Side-chain replacements in a minibinder against PTS galactitol transporter subunit IIB

A methionine on a loop, with its long, flexible, nonpolar side chain, is the most distinctive residue of this binding site. It belongs to the target, PTS galactitol transporter subunit IIB from the Terrabacteria group.

Target sequence: MKTIVVACGGGVATSQTCAVKLADLLEKNGISPSEFRIEAININSMPQYEKVADIYVSICGEGEKEFDLPTFNGVPFITGMGAEEELQKILEEFRK

Starting binder, 63 residues: PSALVRRTVLEVFQELRRRGLTDDEDVDLAAGDYLEEYSKARGITPEDADYIFLRAMHLWDHQ

Predicted starting complex, target first:
């Protein structure tokens, strides 16, 4: 099971929106719900998750490289633009 | 950013205001849906769409 953390600089609503859309996409692409857990957080909580998370999905823009984790862009999952390309990168990480 | 991108930021923001949304989740979804439709009509790239979304949401949060 892999832990995915989705973080936003504002409240957690945008992170929750992204998390819901990403979970649906993972399931549609053959990833069982038992294989992942998605945590939607505010970026200020990210240091608490850095050591336990396997994947970081950022909606912050400027903070994407502050953590030692495989990092991906969450905005495409909200807008629908570029979502397939970013999803393929995340799926590749699942196969490691 | 291009004039089209700057104009689109403002158009997304004004659309959110016109709809009178109050729930943050509804705002996120409306911005995403509107931007997807607008981008198909105007040839906006995925990278520009990211910028537009983040800038429109910034304006929304600071109004």
């Amino acid at each position: 099971m892999k832990t995915i953390v989705v973080a936003c600089g504002g409240g957690v609503a945008t992170s929750q929106t992204c998390a819901v859309k990403l979970a649906d996409l993972l399931e549609k692409n053959g990833i069982s719900p038992s294989e992942f857990r998605i945590e939607a957080i505010n970026i200020n909580s990210m240091p608490q998750y850095e050591k336990v998370a396997d994947i970081y999905v950022s909606i912050c823009g400027e903070g994407e490289k502050e953590f030692d984790l495989p990092t991906f862009n969450g905005v495409p999952f909200i807008t629908g633009m570029g979502a397939e390309e970013e999803l393929q990168k995340i799926l590749e990480e699942f196969r490691k | 950013p291009s004039a089209l991108v700057r104009r689109t930021v403002l158009e997304v923001f004004q659309e959110l205001r016109r709809r009178g949304l109050t729930d943050d989740e509804d705002v996120d979804l409306a911005a995403g849906d509107y931007l997807e439709e607008y981008s198909k009509a105007r040839g906006i790239t995925p990278e520009d769409a990211d910028y537009i979304f983040l800038r429109a949401m910034h304006l929304w949060d600071h109004q």

All structures and binding effects here are computed rather than measured, so they may be mistaken.

The methionine is target M81, which initially meets binder S39, P46 and A49. The binder's second helix also reaches target T14 and T17, while its third lies against target I59, N73, V75, I78 and T79. Each variant is made from, and compared with, the best design so far, called the parent.

Variant 1. E36→F is predicted to stabilize the complex. The glutamate, on binder helix 2, only grazes target T79, G80 and M81, whereas the phenylalanine rests against G80 and M81. Glycine leaves its backbone accessible and methionine offers a pliable nonpolar surface, so this loop probably suits a flat ring better than a charged group. The variant becomes the parent.

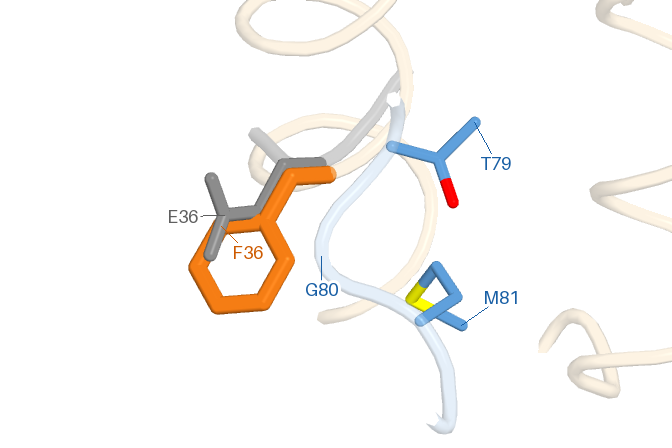
E36→F beside target T79, G80 and M81, with the old side chain in gray, the new one in orange and target residues in blue. The close-ups each come from a single predicted structure, whose polar contacts are dashed; some don't hold up in repeat predictions, and the text doesn't count them.

Variant 2. T45→Y comes out behind in the prediction. From this binder loop position, threonine and tyrosine alike make only marginal contact with target M81. The larger ring gains nothing at the interface, though the contacts do not explain why it does harm. T45 stays.

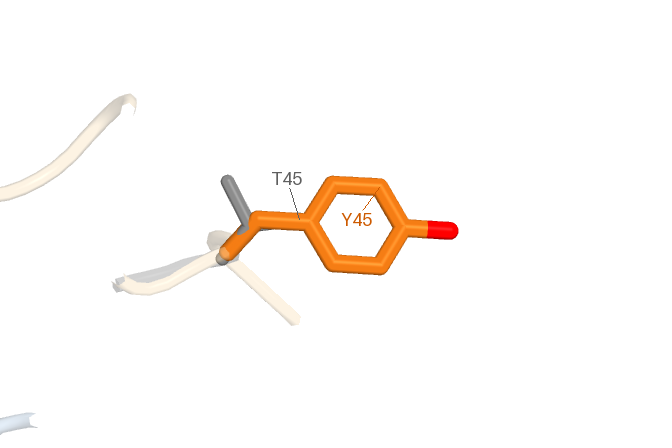
T45→Y, with no target residue near enough to be drawn.

Variant 3. With D50→N, predicted affinity decreases. The aspartate, on binder helix 3, hydrogen-bonds to target N73 and lies against V75. Asparagine keeps the V75 contact and adds P76, but its hydrogen bond goes to T79 instead. Since the two side chains are nearly the same size, the loss of either the charge or the bond to N73 is a plausible cause. The parent keeps D50.

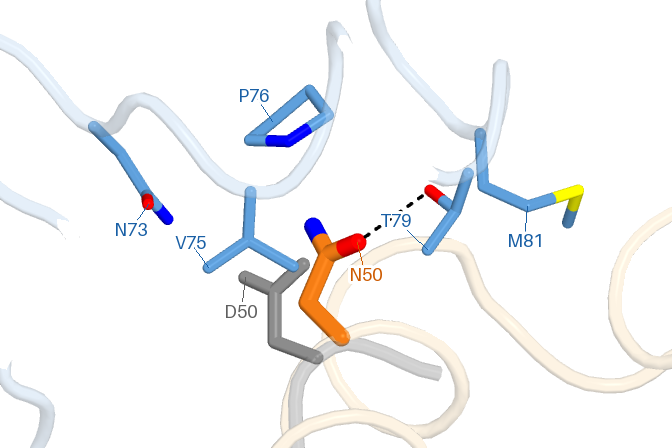
D50→N with target N73, V75, P76, T79 and M81.

Variant 4. L35→H is predicted to impair binding severely. The leucine on binder helix 2 just brushes target T79, and with histidine the binder cannot be placed reliably on the target. Losing so faint a contact seems too little to explain the effect. A polar ring may instead disturb the binder's own packing, or fit poorly at the edge of the interface. The replacement is dropped.

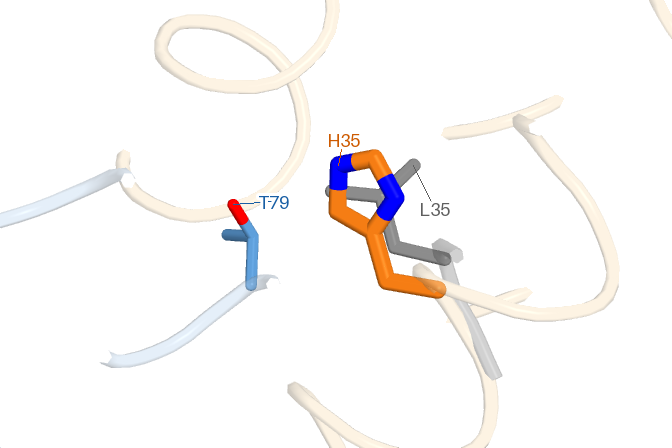
L35→H next to target T79.

Variant 5. D28→V is predicted to bind far better. In the parent, this aspartate on binder helix 2 touches target T14 and hydrogen-bonds to it. Valine gives up the bond but nestles among target A13, T14, T17 and I78, and elsewhere binder F36 gains contact with target T79. The four residues around the valine all carry methyl groups, so the patch probably favors a compact nonpolar side chain over a carboxylate that is costly to remove from water. V28 is carried forward.

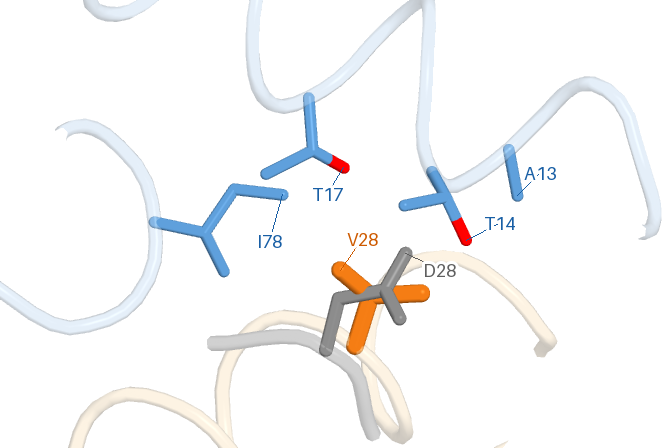
D28→V among target A13, T14, T17 and I78.

Variant 6. E25→T leaves predicted affinity about the same. Both side chains, on binder helix 2, only skim target A13 and T17. Shortening the residue and removing its charge seem to matter little at this fringe of the site, and the parent is retained.

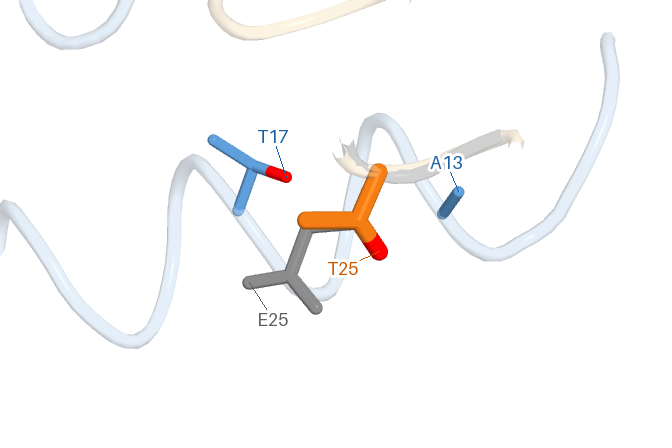
E25→T near target A13 and T17.

Variant 7. P46→F is predicted to destabilize the complex. Proline, at the start of binder helix 3, sits against target M81 and G82, and phenylalanine has the same partners, so the contacts leave the loss unexplained. Proline often suits the first turn of a helix, and its rigidity may help position this part of the binder. P46 remains.

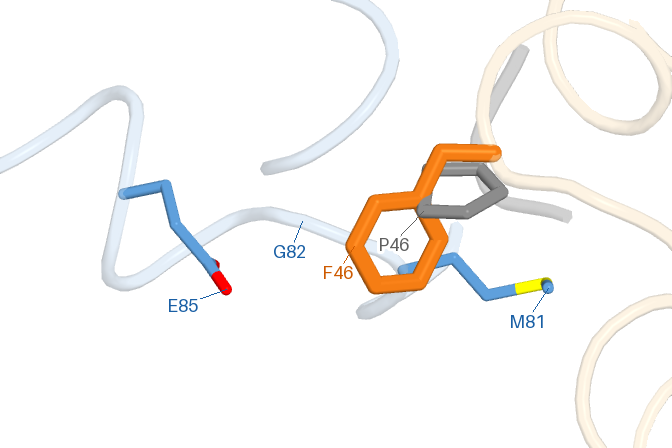
P46→F with target M81, G82 and E85.

Variant 8. D50→F comes out far behind in the prediction. The parent's aspartate bonds to target N73 and touches V75, while the variant yields no dependable bound arrangement. Phenylalanine cannot supply that hydrogen bond and also needs much more room, so either its chemistry or its size could be responsible. It is not kept.

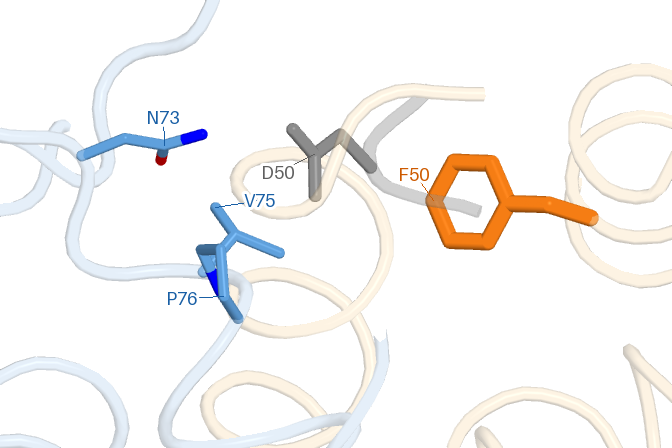
D50→F laid onto the parent's pose, with target N73, V75 and P76.

Variant 9. With D50→L, predicted affinity decreases sharply. The aspartate's contacts with target N73 and V75 again give way to an uncertain placement of the binder, so aromatic bulk alone is an unlikely explanation. Polar asparagine costs less than either nonpolar residue, which suggests that this position needs hydrogen bonding, best supplied by aspartate among the residues tried. D50 stays.

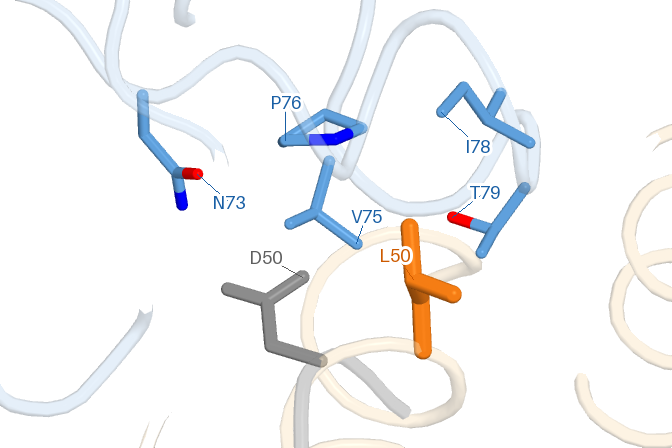
D50→L superimposed on the parent's pose, with target N73, V75, P76, I78 and T79.

Variant 10. S39→V is predicted to bind much worse. Serine, on binder helix 2, lies against target M81, but valine holds no consistent contact with the target. Its branched side chain may be too wide for the space, or the serine hydroxyl may support the local structure. A nonpolar partner, then, does not always call for a more nonpolar residue. The parent keeps S39.

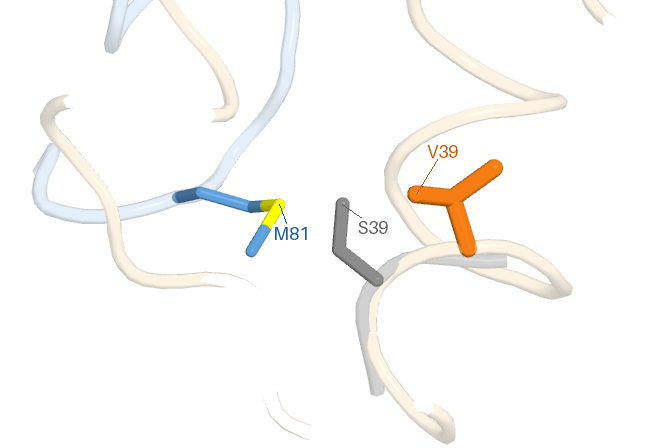
S39→V beside target M81.

Variant 11. L35→V is predicted to improve binding. Where leucine only grazes target T79, valine settles against it, and binder K40 gains contact with target M81. That a shorter side chain makes firmer contact suggests that binder helix 2 can now seat more closely. Together with the histidine result, this points to a preference for a small nonpolar residue. The variant becomes the parent.

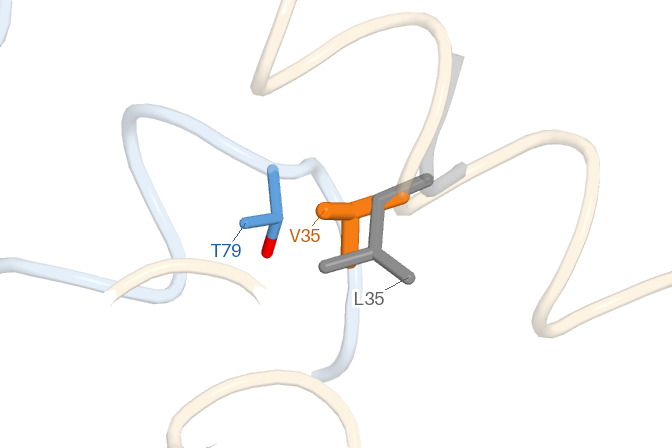
L35→V next to target T79.

Variant 12. T45→I comes out about level in the prediction. Threonine's faint contact with target M81 disappears with isoleucine, apparently at no cost. This binder loop position probably contributes little directly, although the tyrosine variant warns that it does not accept everything. T45 is retained.

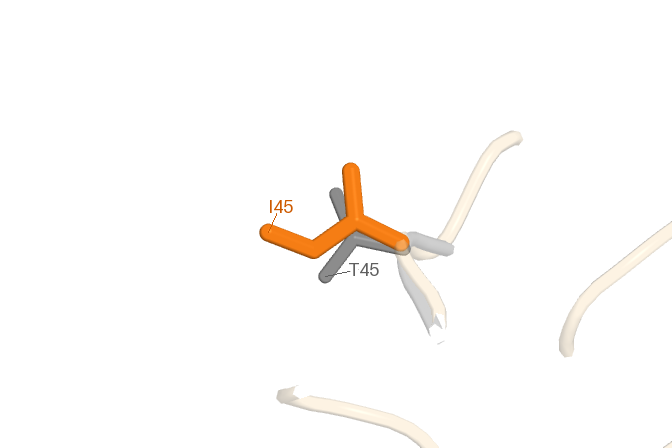
T45→I, with no target residue within drawing range.

Variant 13. E25→I is predicted to bind about as well as the parent. In the current parent, the glutamate rests against target A13, and isoleucine does the same. The more nonpolar side chain finds no additional partner, which may be why it brings no benefit. It is not adopted.

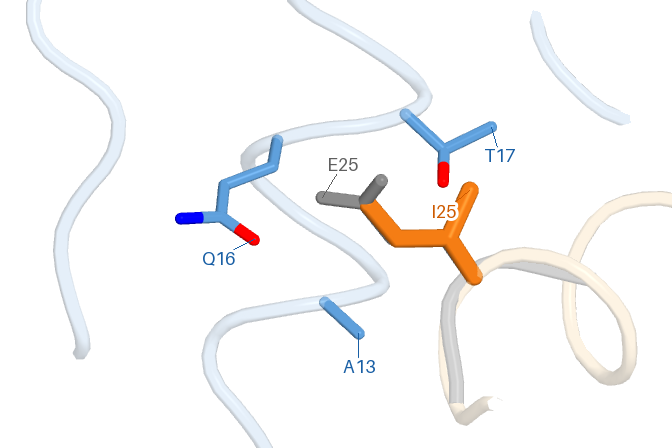
E25→I with target A13, Q16 and T17.

Variant 14. After D24→N, predicted affinity is essentially unchanged. Aspartate and asparagine, on binder helix 2, each make only glancing contact with target A13, so the charge appears unimportant here. Binder L54 picks up a contact with target C60, without a discernible advantage. The parent stands.

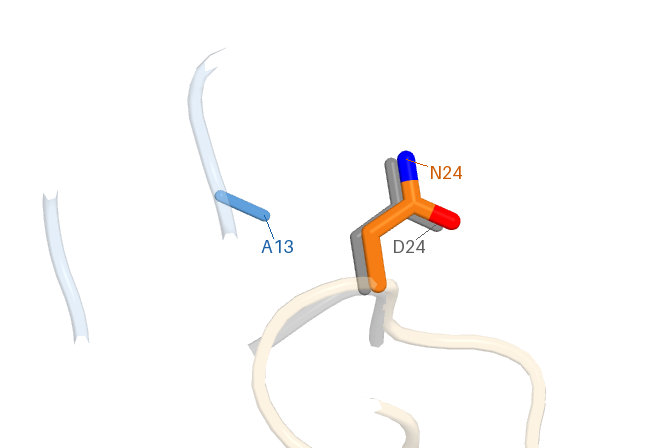
D24→N near target A13.

Variant 15. E25→D makes little difference to predicted binding. The shorter acid trades glutamate's firmer contact with target A13 for light touches on A13, Q16 and T17. This suggests that the A13 contact from this position is worth little. E25 stays.

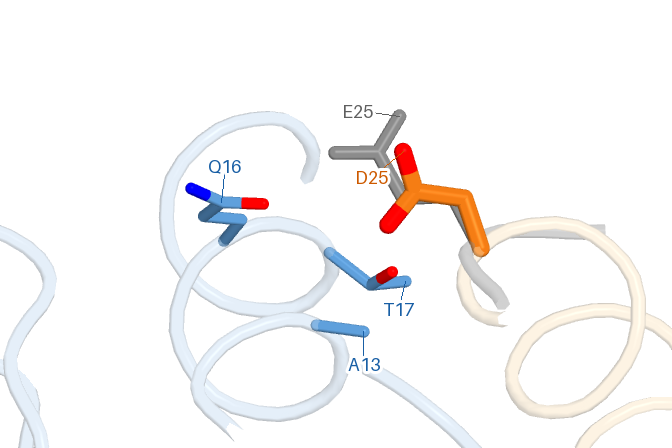
E25→D alongside target A13, Q16 and T17.

Variant 16. E25→V comes out neither ahead nor behind in the prediction. Valine lies against target A13 just as glutamate does. Acidic, polar and nonpolar residues all fare alike here, as would be expected of a partly exposed position on the rim of an interface. The parent is unchanged.

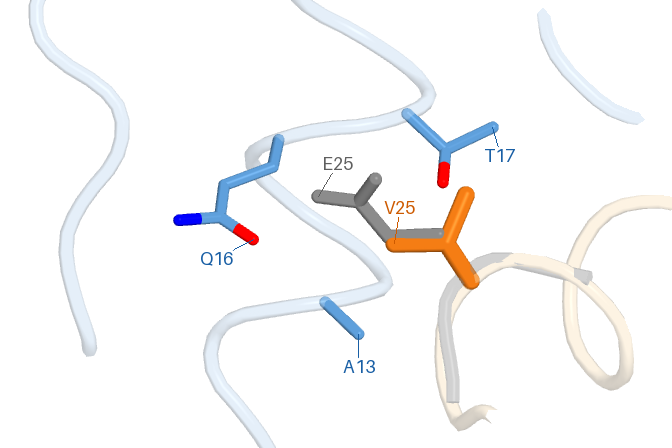
E25→V facing target A13, Q16 and T17.

The best design overall is variant 11, which carries D28→V + L35→V + E36→F. It is predicted to bind far better than the starting design, and its interface is modelled with confidence.

Final sequence: PSALVRRTVLEVFQELRRRGLTDDEDVVLAAGDYVFEYSKARGITPEDADYIFLRAMHLWDHQ

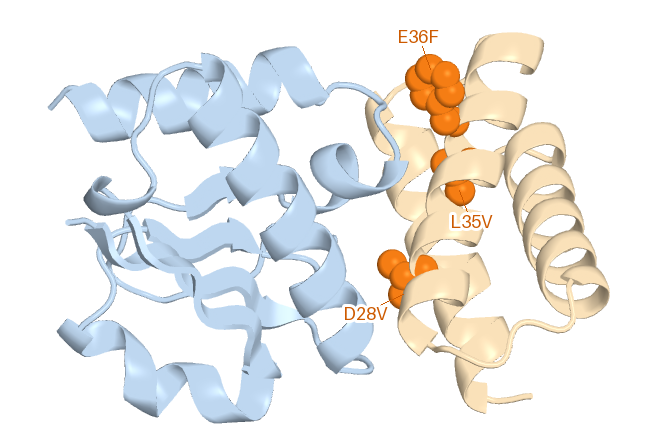
The whole final complex, with the target in pale blue, the binder in pale orange and the side chains that differ from the start as orange spheres.

Against this target, the predictions favor nonpolar side chains of well-matched size along binder helix 2. Valine at 28 fits the patch formed by target A13, T14, T17 and I78, valine at 35 meets target T79, and phenylalanine at 36 covers target T79, G80 and M81. Around target M81, they favor keeping the binder's small S39 and rigid P46. On helix 3, they favor aspartate at 50, hydrogen-bonded to target N73. Binder L29, K40, A49, F53 and L54 also line the interface, but no variant tests their preferences.

The replacements to avoid, according to the predictions, are histidine at 35, valine at 39, the aromatic rings tried at 45 and 46, and any of those tried at 50, especially the nonpolar ones. Binder positions 24 and 25 are indifferent to the changes made there. The favored binder fills the target's nonpolar patches, keeps compact residues at 39 and 46 beside the methionine, and preserves a polar partner for target N73.